Researcher: The target is a bacterial pyridoxamine 5'-phosphate oxidase N-terminal domain-containing protein.

Target sequence: MNLKDFTGVEYINLITYKKDKTPITTPVWVADFSNSLVITTSLNAGKVKRVRNNGQATIYITNQSGSKKLSESIDLKASLIEDVDLKKQAADLIRKKYGMMAKMIMKGPDENRAIIRLEEKGGEK

Starting minibinder: QNRPASKKFIDEVFAAVKAEAEDLSDEAIAKAKEKLTTLEELLDFAIKNDLPITAELVMKELQ

Modeller: All the structures and binding effects discussed here come from computation rather than measurement.

Researcher: What does E56R+L57K do to the starting binder?

Modeller: Predicted binding is reduced. In helix 4, binder Glu56 hydrogen-bonds to target Tyr11 and Trp29 and lies against Met101, while binder Leu57 only grazes target Gln64. The variant cannot be placed reliably, so its contacts are unknown. Arginine may be a poor substitute for a hydrogen-bond acceptor, but either swap could be responsible.

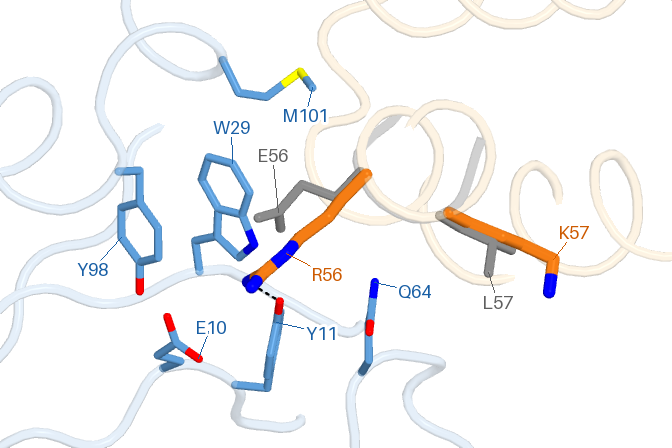
E56R+L57K near target Tyr11, Trp29 and Gln64, with old side chains gray, new ones orange and target residues blue. Only one of the repeated predictions is pictured each time, with dashes for its possible hydrogen bonds; only those that persist from model to model count as bonds in the text.

Researcher: Back on the starting design, what about E20T+P52M?

Modeller: It is predicted to bind worse. Binder Glu20 skims target Thr26 and Pro27, and binder Pro52 rests against target Trp29 and Ile105. No dependable binding arrangement emerges after the swaps. A flexible methionine might lose proline's compact fit.

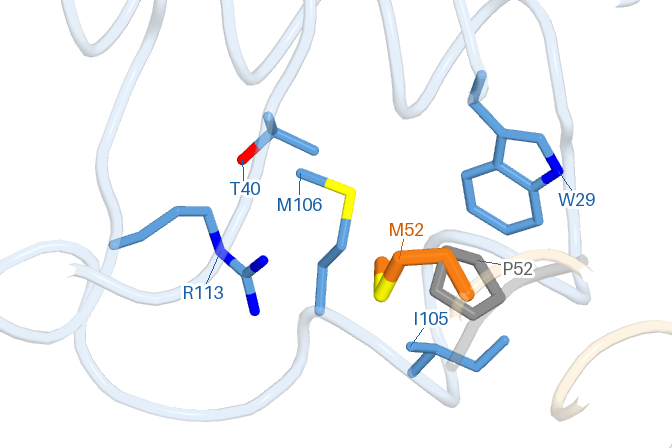
P52M beside target Trp29 and Ile105.

Researcher: And A19I alone?

Modeller: That is predicted to be strongly deleterious. Binder Ala19, in helix 1, lightly touches target Thr25, Thr26 and Pro27, and the variant's placement is uncertain. Isoleucine branches close to the backbone, which may be awkward in this part of the helix.

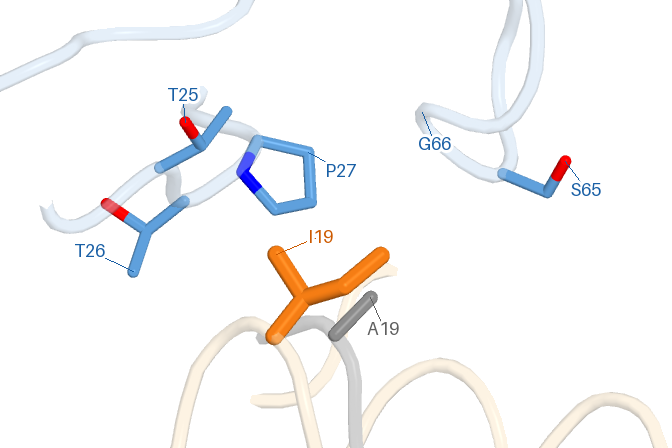
A19I, laid onto the earlier design's pose, near target Thr25, Thr26 and Pro27.

Researcher: How does E22D+E56Q fare?

Modeller: Predicted binding is greatly improved, making this the best design so far. Binder Asp22, in a loop, keeps glutamate's salt bridges to target Lys47 and Arg50, and hydrogen-bonds to the backbone of Gly46 as well as Lys47. A short carboxylate plausibly suits the exposed amides at the start of that target helix. Binder Gln56 keeps the hydrogen bonds to target Tyr11 and Trp29 without putting a charge beside Met101, though it no longer packs against Tyr11. Either swap, or both, could supply the gain.

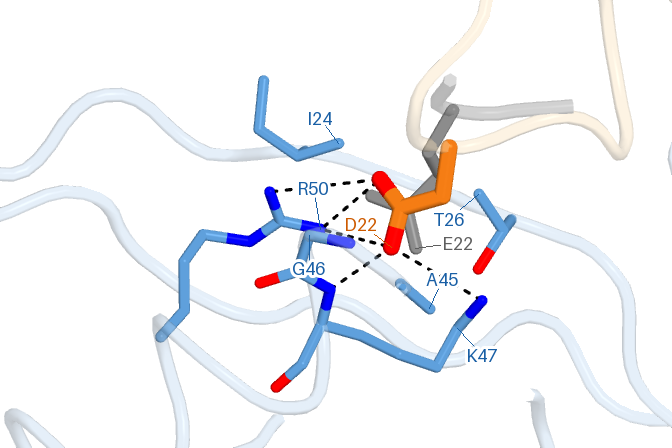
E22D beside target Gly46, Lys47 and Arg50.

Researcher: With those carried forward, what does A19F+A21L do?

Modeller: Predicted binding is essentially unchanged, so neither is kept. Both alanines make only slight contact. Binder Phe19 now reaches target Pro27 and Gly66, while binder Leu21 meets target Ala45 and forms a backbone hydrogen bond with Gly46. Losses elsewhere may offset this, including the bond from binder Asp50 to the backbone of target Ser42.

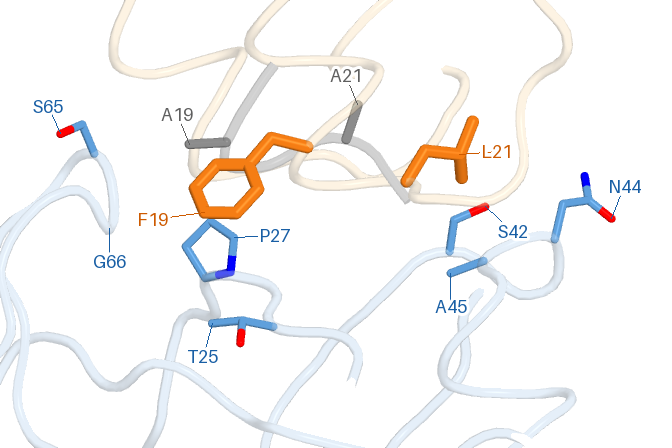
A19F+A21L near target Pro27, Ala45 and Gly66.

Researcher: The next step is D22E+I53V.

Modeller: The pair is predicted to destabilize the complex. Binder Glu22 retains aspartate's contacts. In helix 4, binder Ile53 touches target Tyr11, Pro27, Val28, Trp29 and Gln64, whereas the smaller valine reaches only Pro27 and Val28. Binder Gln56 also loses its bond to target Tyr11. Poorer coverage of this patch is a possible cause.

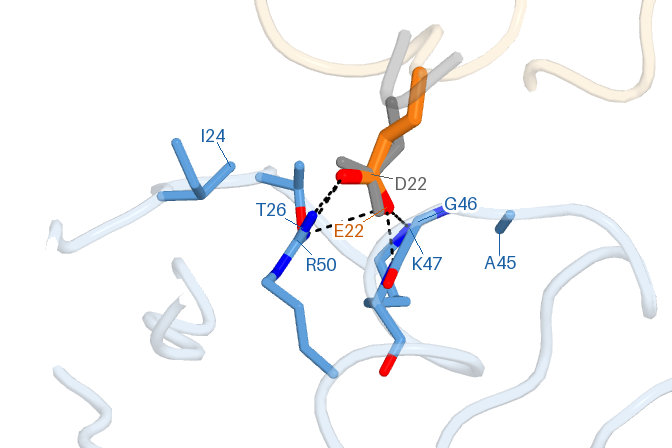
D22E near target Gly46, Lys47 and Arg50.

Researcher: What happens with I53W+A55M?

Modeller: This variant is predicted to bind worse. Binder Trp53 gives up target Val28 and Trp29 for Ser65 and Gly66. Binder Met55 adds target Trp29 and Ile105 to alanine's contact with Met101. Meanwhile, binder Asp50 loses its bond to target Ser42 and its salt bridge to Arg113, suggesting that the added bulk shifts the binder.

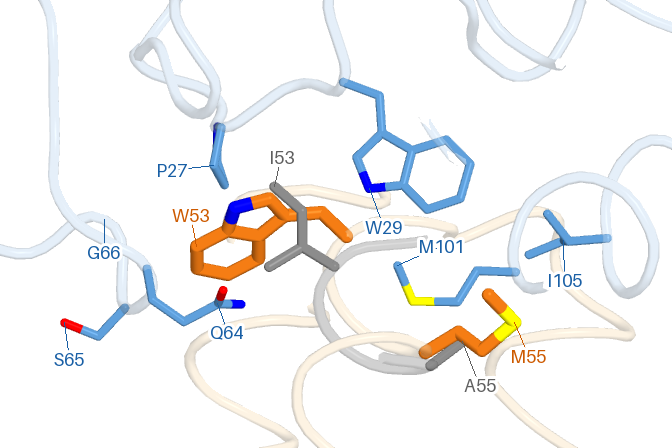
I53W+A55M among target Trp29, Gln64, Met101 and Ile105.

Researcher: What about M59Q?

Modeller: It is predicted to be beneficial and joins the best design so far. Binder Met59, in helix 4, lies against target Met101 and Met104. Glutamine keeps only Met101, and binder Ile47 picks up target Met104. A polar side chain may suit a partly exposed site, although the contacts do not clearly explain the gain.

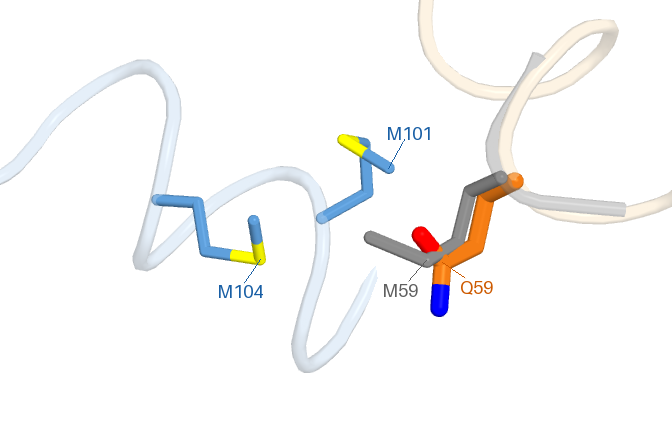
M59Q beside target Met101 and Met104.

Researcher: On that design, how does A19G+L51F do?

Modeller: Predicted binding is sharply reduced. Binder Gly19 still brushes target Thr25 to Pro27, while binder Phe51 has no lasting contact in place of leucine's faint one with target Ile105. Binder Pro52 also loses target Ile105, and binder Ile53 loses target Trp29 and Gln64. Glycine may loosen helix 1, or phenylalanine may disturb the loop before helix 4.

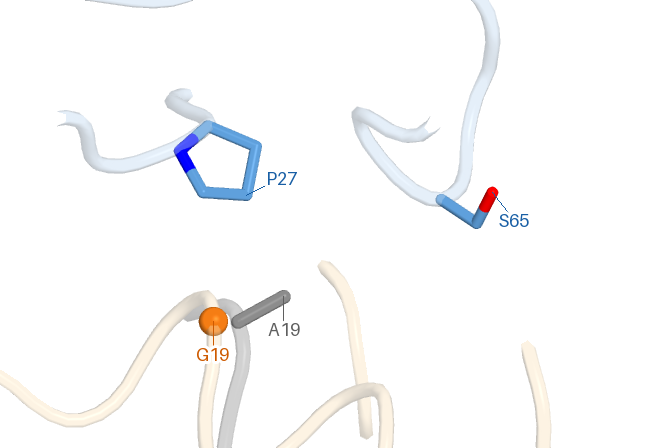
A19G near target Pro27 and Ser65.

Researcher: And D22E+I53P?

Modeller: That is predicted to bind far worse. Binder Glu22 keeps the salt bridges, but its own backbone no longer bonds to that of target Gly46. Binder Pro53 holds target Tyr11, Val28 and Trp29 while losing Pro27 and Gln64. A second proline directly after binder Pro52 could distort the start of helix 4, though the two swaps cannot be separated.

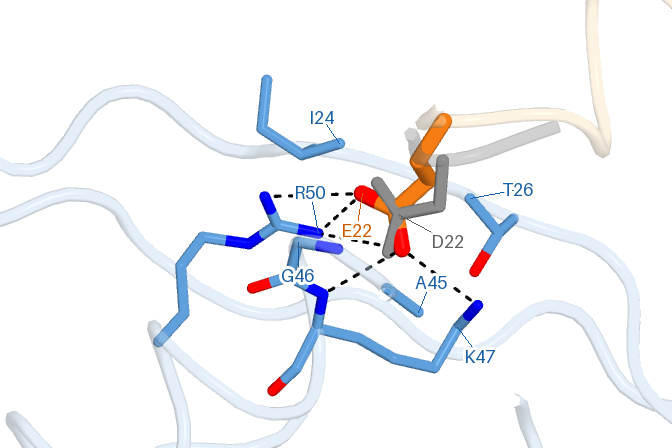
D22E with target Thr26, Gly46, Lys47 and Arg50.

Researcher: What comes of I47L+P52L?

Modeller: It is predicted to destabilize the complex severely. In helix 3, binder Leu47 keeps target Ile105 but loses Met104. Binder Leu52 touches target Trp29 and Ile105 just as proline does, and binder Ala55 moves from target Met101 to Ile105. These modest changes hardly explain so large an effect, so proline's rigidity may matter beyond its contacts.

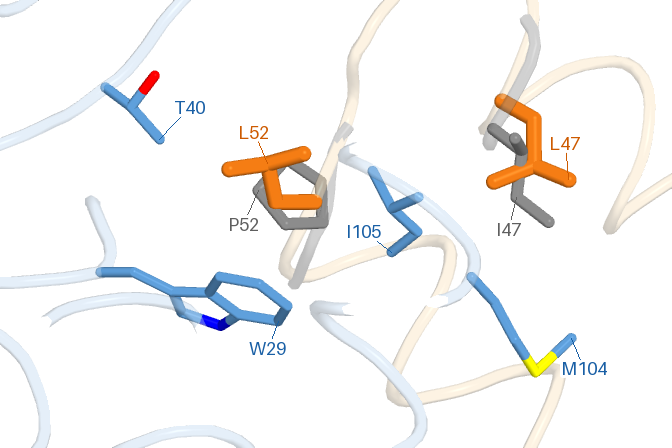
I47L+P52L beside target Trp29, Met104 and Ile105.

Researcher: How about D50L+L51R?

Modeller: Predicted binding is much reduced. Binder Leu50 still lies against target Ser42 and Arg113 and reaches Ile105, but it can form neither aspartate's hydrogen bond nor its salt bridge. Binder Arg51 finds no stable partner, and binder Asp22 loses its packing against target Thr26 and Gly46. Nonpolar contact seems a poor trade for this loop's polar bonds.

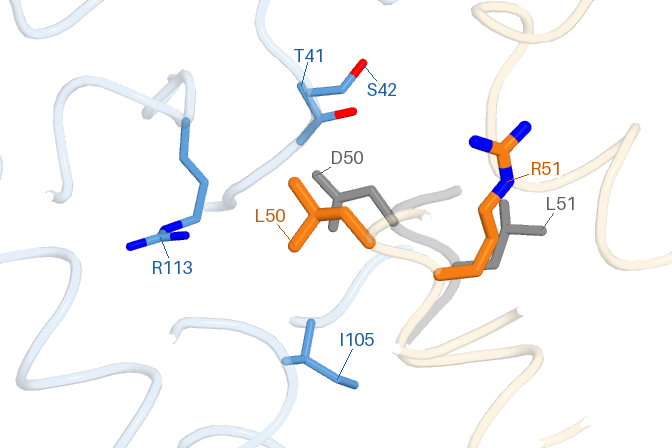
D50L+L51R near target Ser42, Ile105 and Arg113.

Researcher: The next step is D50E+I53Y.

Modeller: Together they are predicted to be highly deleterious. Binder Glu50 preserves the salt bridge to target Arg113 but loses Ser42. Binder Tyr53 keeps most of isoleucine's packing and bonds to the backbone of target Gln64, Ser65 and Gly66, while binder Gln56 loses its bond to target Tyr11. The new bonds apparently do not repay what the longer side chains disrupt.

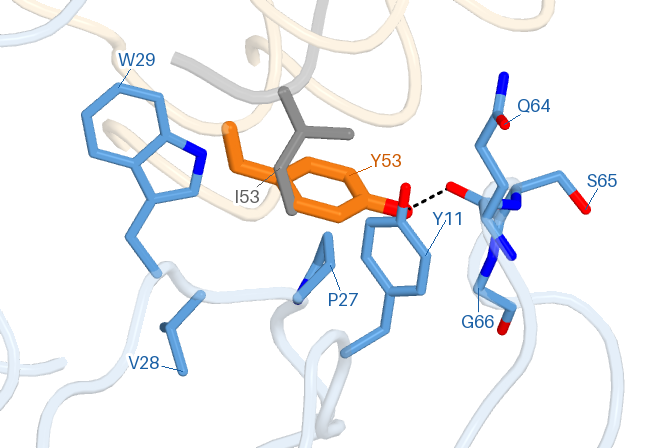
I53Y among target Tyr11, Trp29, Gln64, Ser65 and Gly66.

Researcher: What does E20W+A46Y do?

Modeller: The design is predicted to bind much worse. Binder Glu20 only skims target Thr26 and Pro27, as binder Ala46, in helix 3, does target Ile105. The variant has no trustworthy placement, so crowding by the large rings is only a guess.

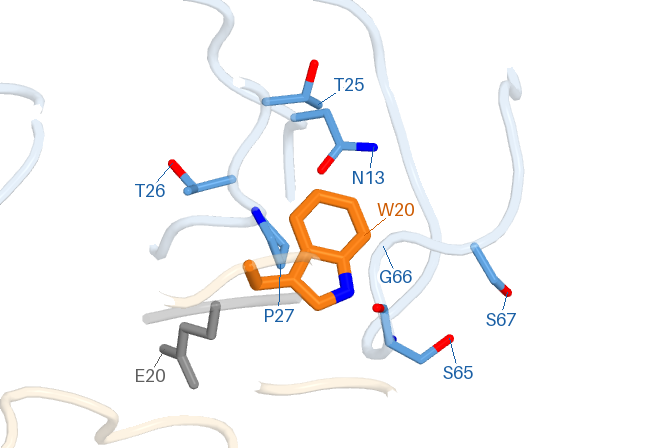
E20W, laid onto the earlier design's pose, near target Thr26, Pro27 and Ser65.

Researcher: And I53N+L57I?

Modeller: This pair is predicted to stabilize the complex and gives the best design so far. Binder Asn53 gives up packing against target Pro27, Val28 and Trp29, stays against Tyr11 and Gln64, and hydrogen-bonds to Trp29 and the Gln64 backbone. Binder Ile57 settles against target Gln64 and Ser65, where leucine only grazed Gln64. Binder Gln56 gains a bond to target Gln64, and binder Glu20 now rests on target Pro27. The patch appears to welcome a small polar side chain, though neither swap can be credited alone.

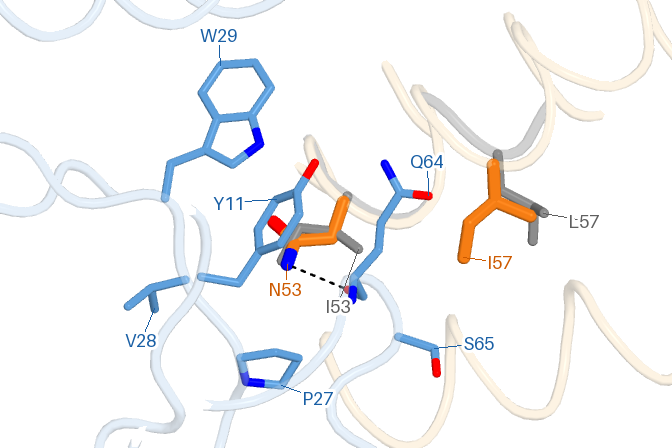
I53N+L57I near target Tyr11, Trp29, Gln64 and Ser65.

Researcher: From there, what is the effect of E20D?

Modeller: Predicted binding is greatly reduced. The shorter binder Asp20 scarcely reaches target Pro27. Binder Asn53 also loses its bond to target Trp29 and its contact with Tyr11, and binder Pro52 loses target Ile105. Since the charge is the same, glutamate's reach or its greater preference for helices probably matters.

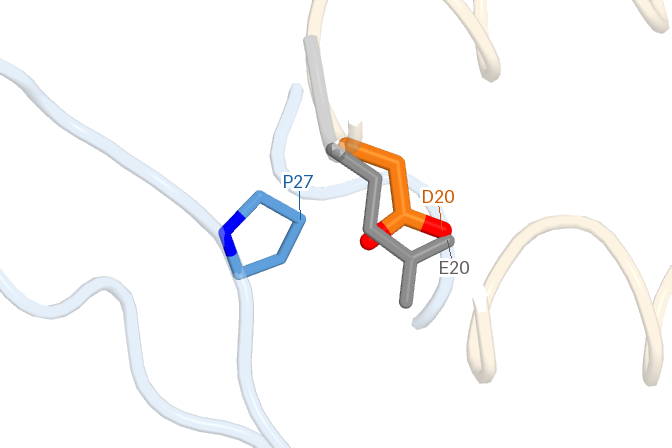
E20D beside target Pro27.

Researcher: What about Q56V?

Modeller: It is predicted to be strongly deleterious. Binder Gln56 hydrogen-bonds to target Tyr11, Trp29 and Gln64, whereas valine merely sits against Gln64 and Met101. Losing that polar network is the likely cause.

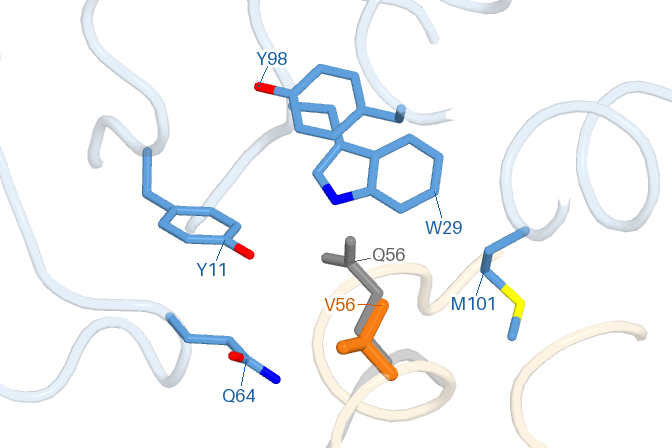
Q56V among target Tyr11, Trp29, Gln64 and Met101.

Researcher: Which design is best overall?

Modeller: The one carrying E22D+I53N+Q59's parent swap M59Q, together with E56Q+L57I, which is predicted to bind far better than the start.

Its sequence: QNRPASKKFIDEVFAAVKAEADDLSDEAIAKAKEKLTTLEELLDFAIKNDLPNTAQIVQKELQ

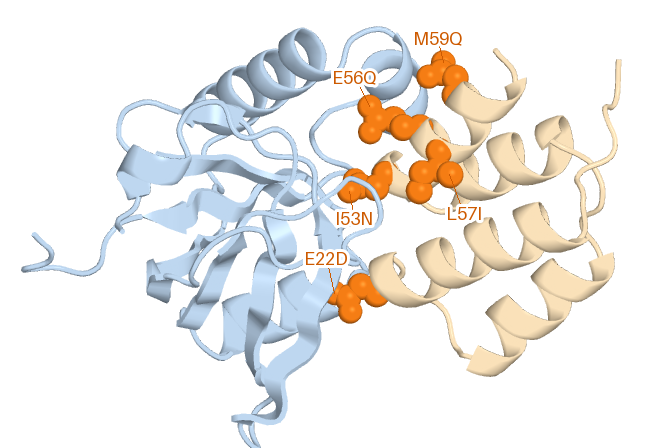
The whole final complex, with the target pale blue, the binder pale orange and side chains that differ from the start as orange spheres.

Researcher: What does this target want from a binder?

Modeller: The predictions favor two short acidic anchors in the binder's loops. Asp22 meets the backbone of target Gly46 and Lys47 and the charges of Lys47 and Arg50, while binder Asp50 meets target Ser42 and Arg113. On helix 4, they favor neutral amides, Asn53 and Gln56, bonding into the target patch of Tyr11, Trp29 and Gln64, with binder Ile57 alongside.

Compact nonpolar binder residues, Ile47, Pro52 and Ala55, cover target Trp29, Met101, Met104 and Ile105. Glutamine is preferred to methionine at binder position 59, and glutamate to aspartate at position 20, against target Pro27. Those two preferences, glutamine over valine at 56 and alanine over isoleucine at 19 rest on single swaps. The others come from pairs and are less certain.

The predictions argue against lengthening the binder's aspartates, replacing Pro52, putting large rings at 53, removing the hydrogen bonds at 56, or placing isoleucine or glycine at 19. Extra contact from a larger side chain tends not to help when the existing polar bonds are lost along the way.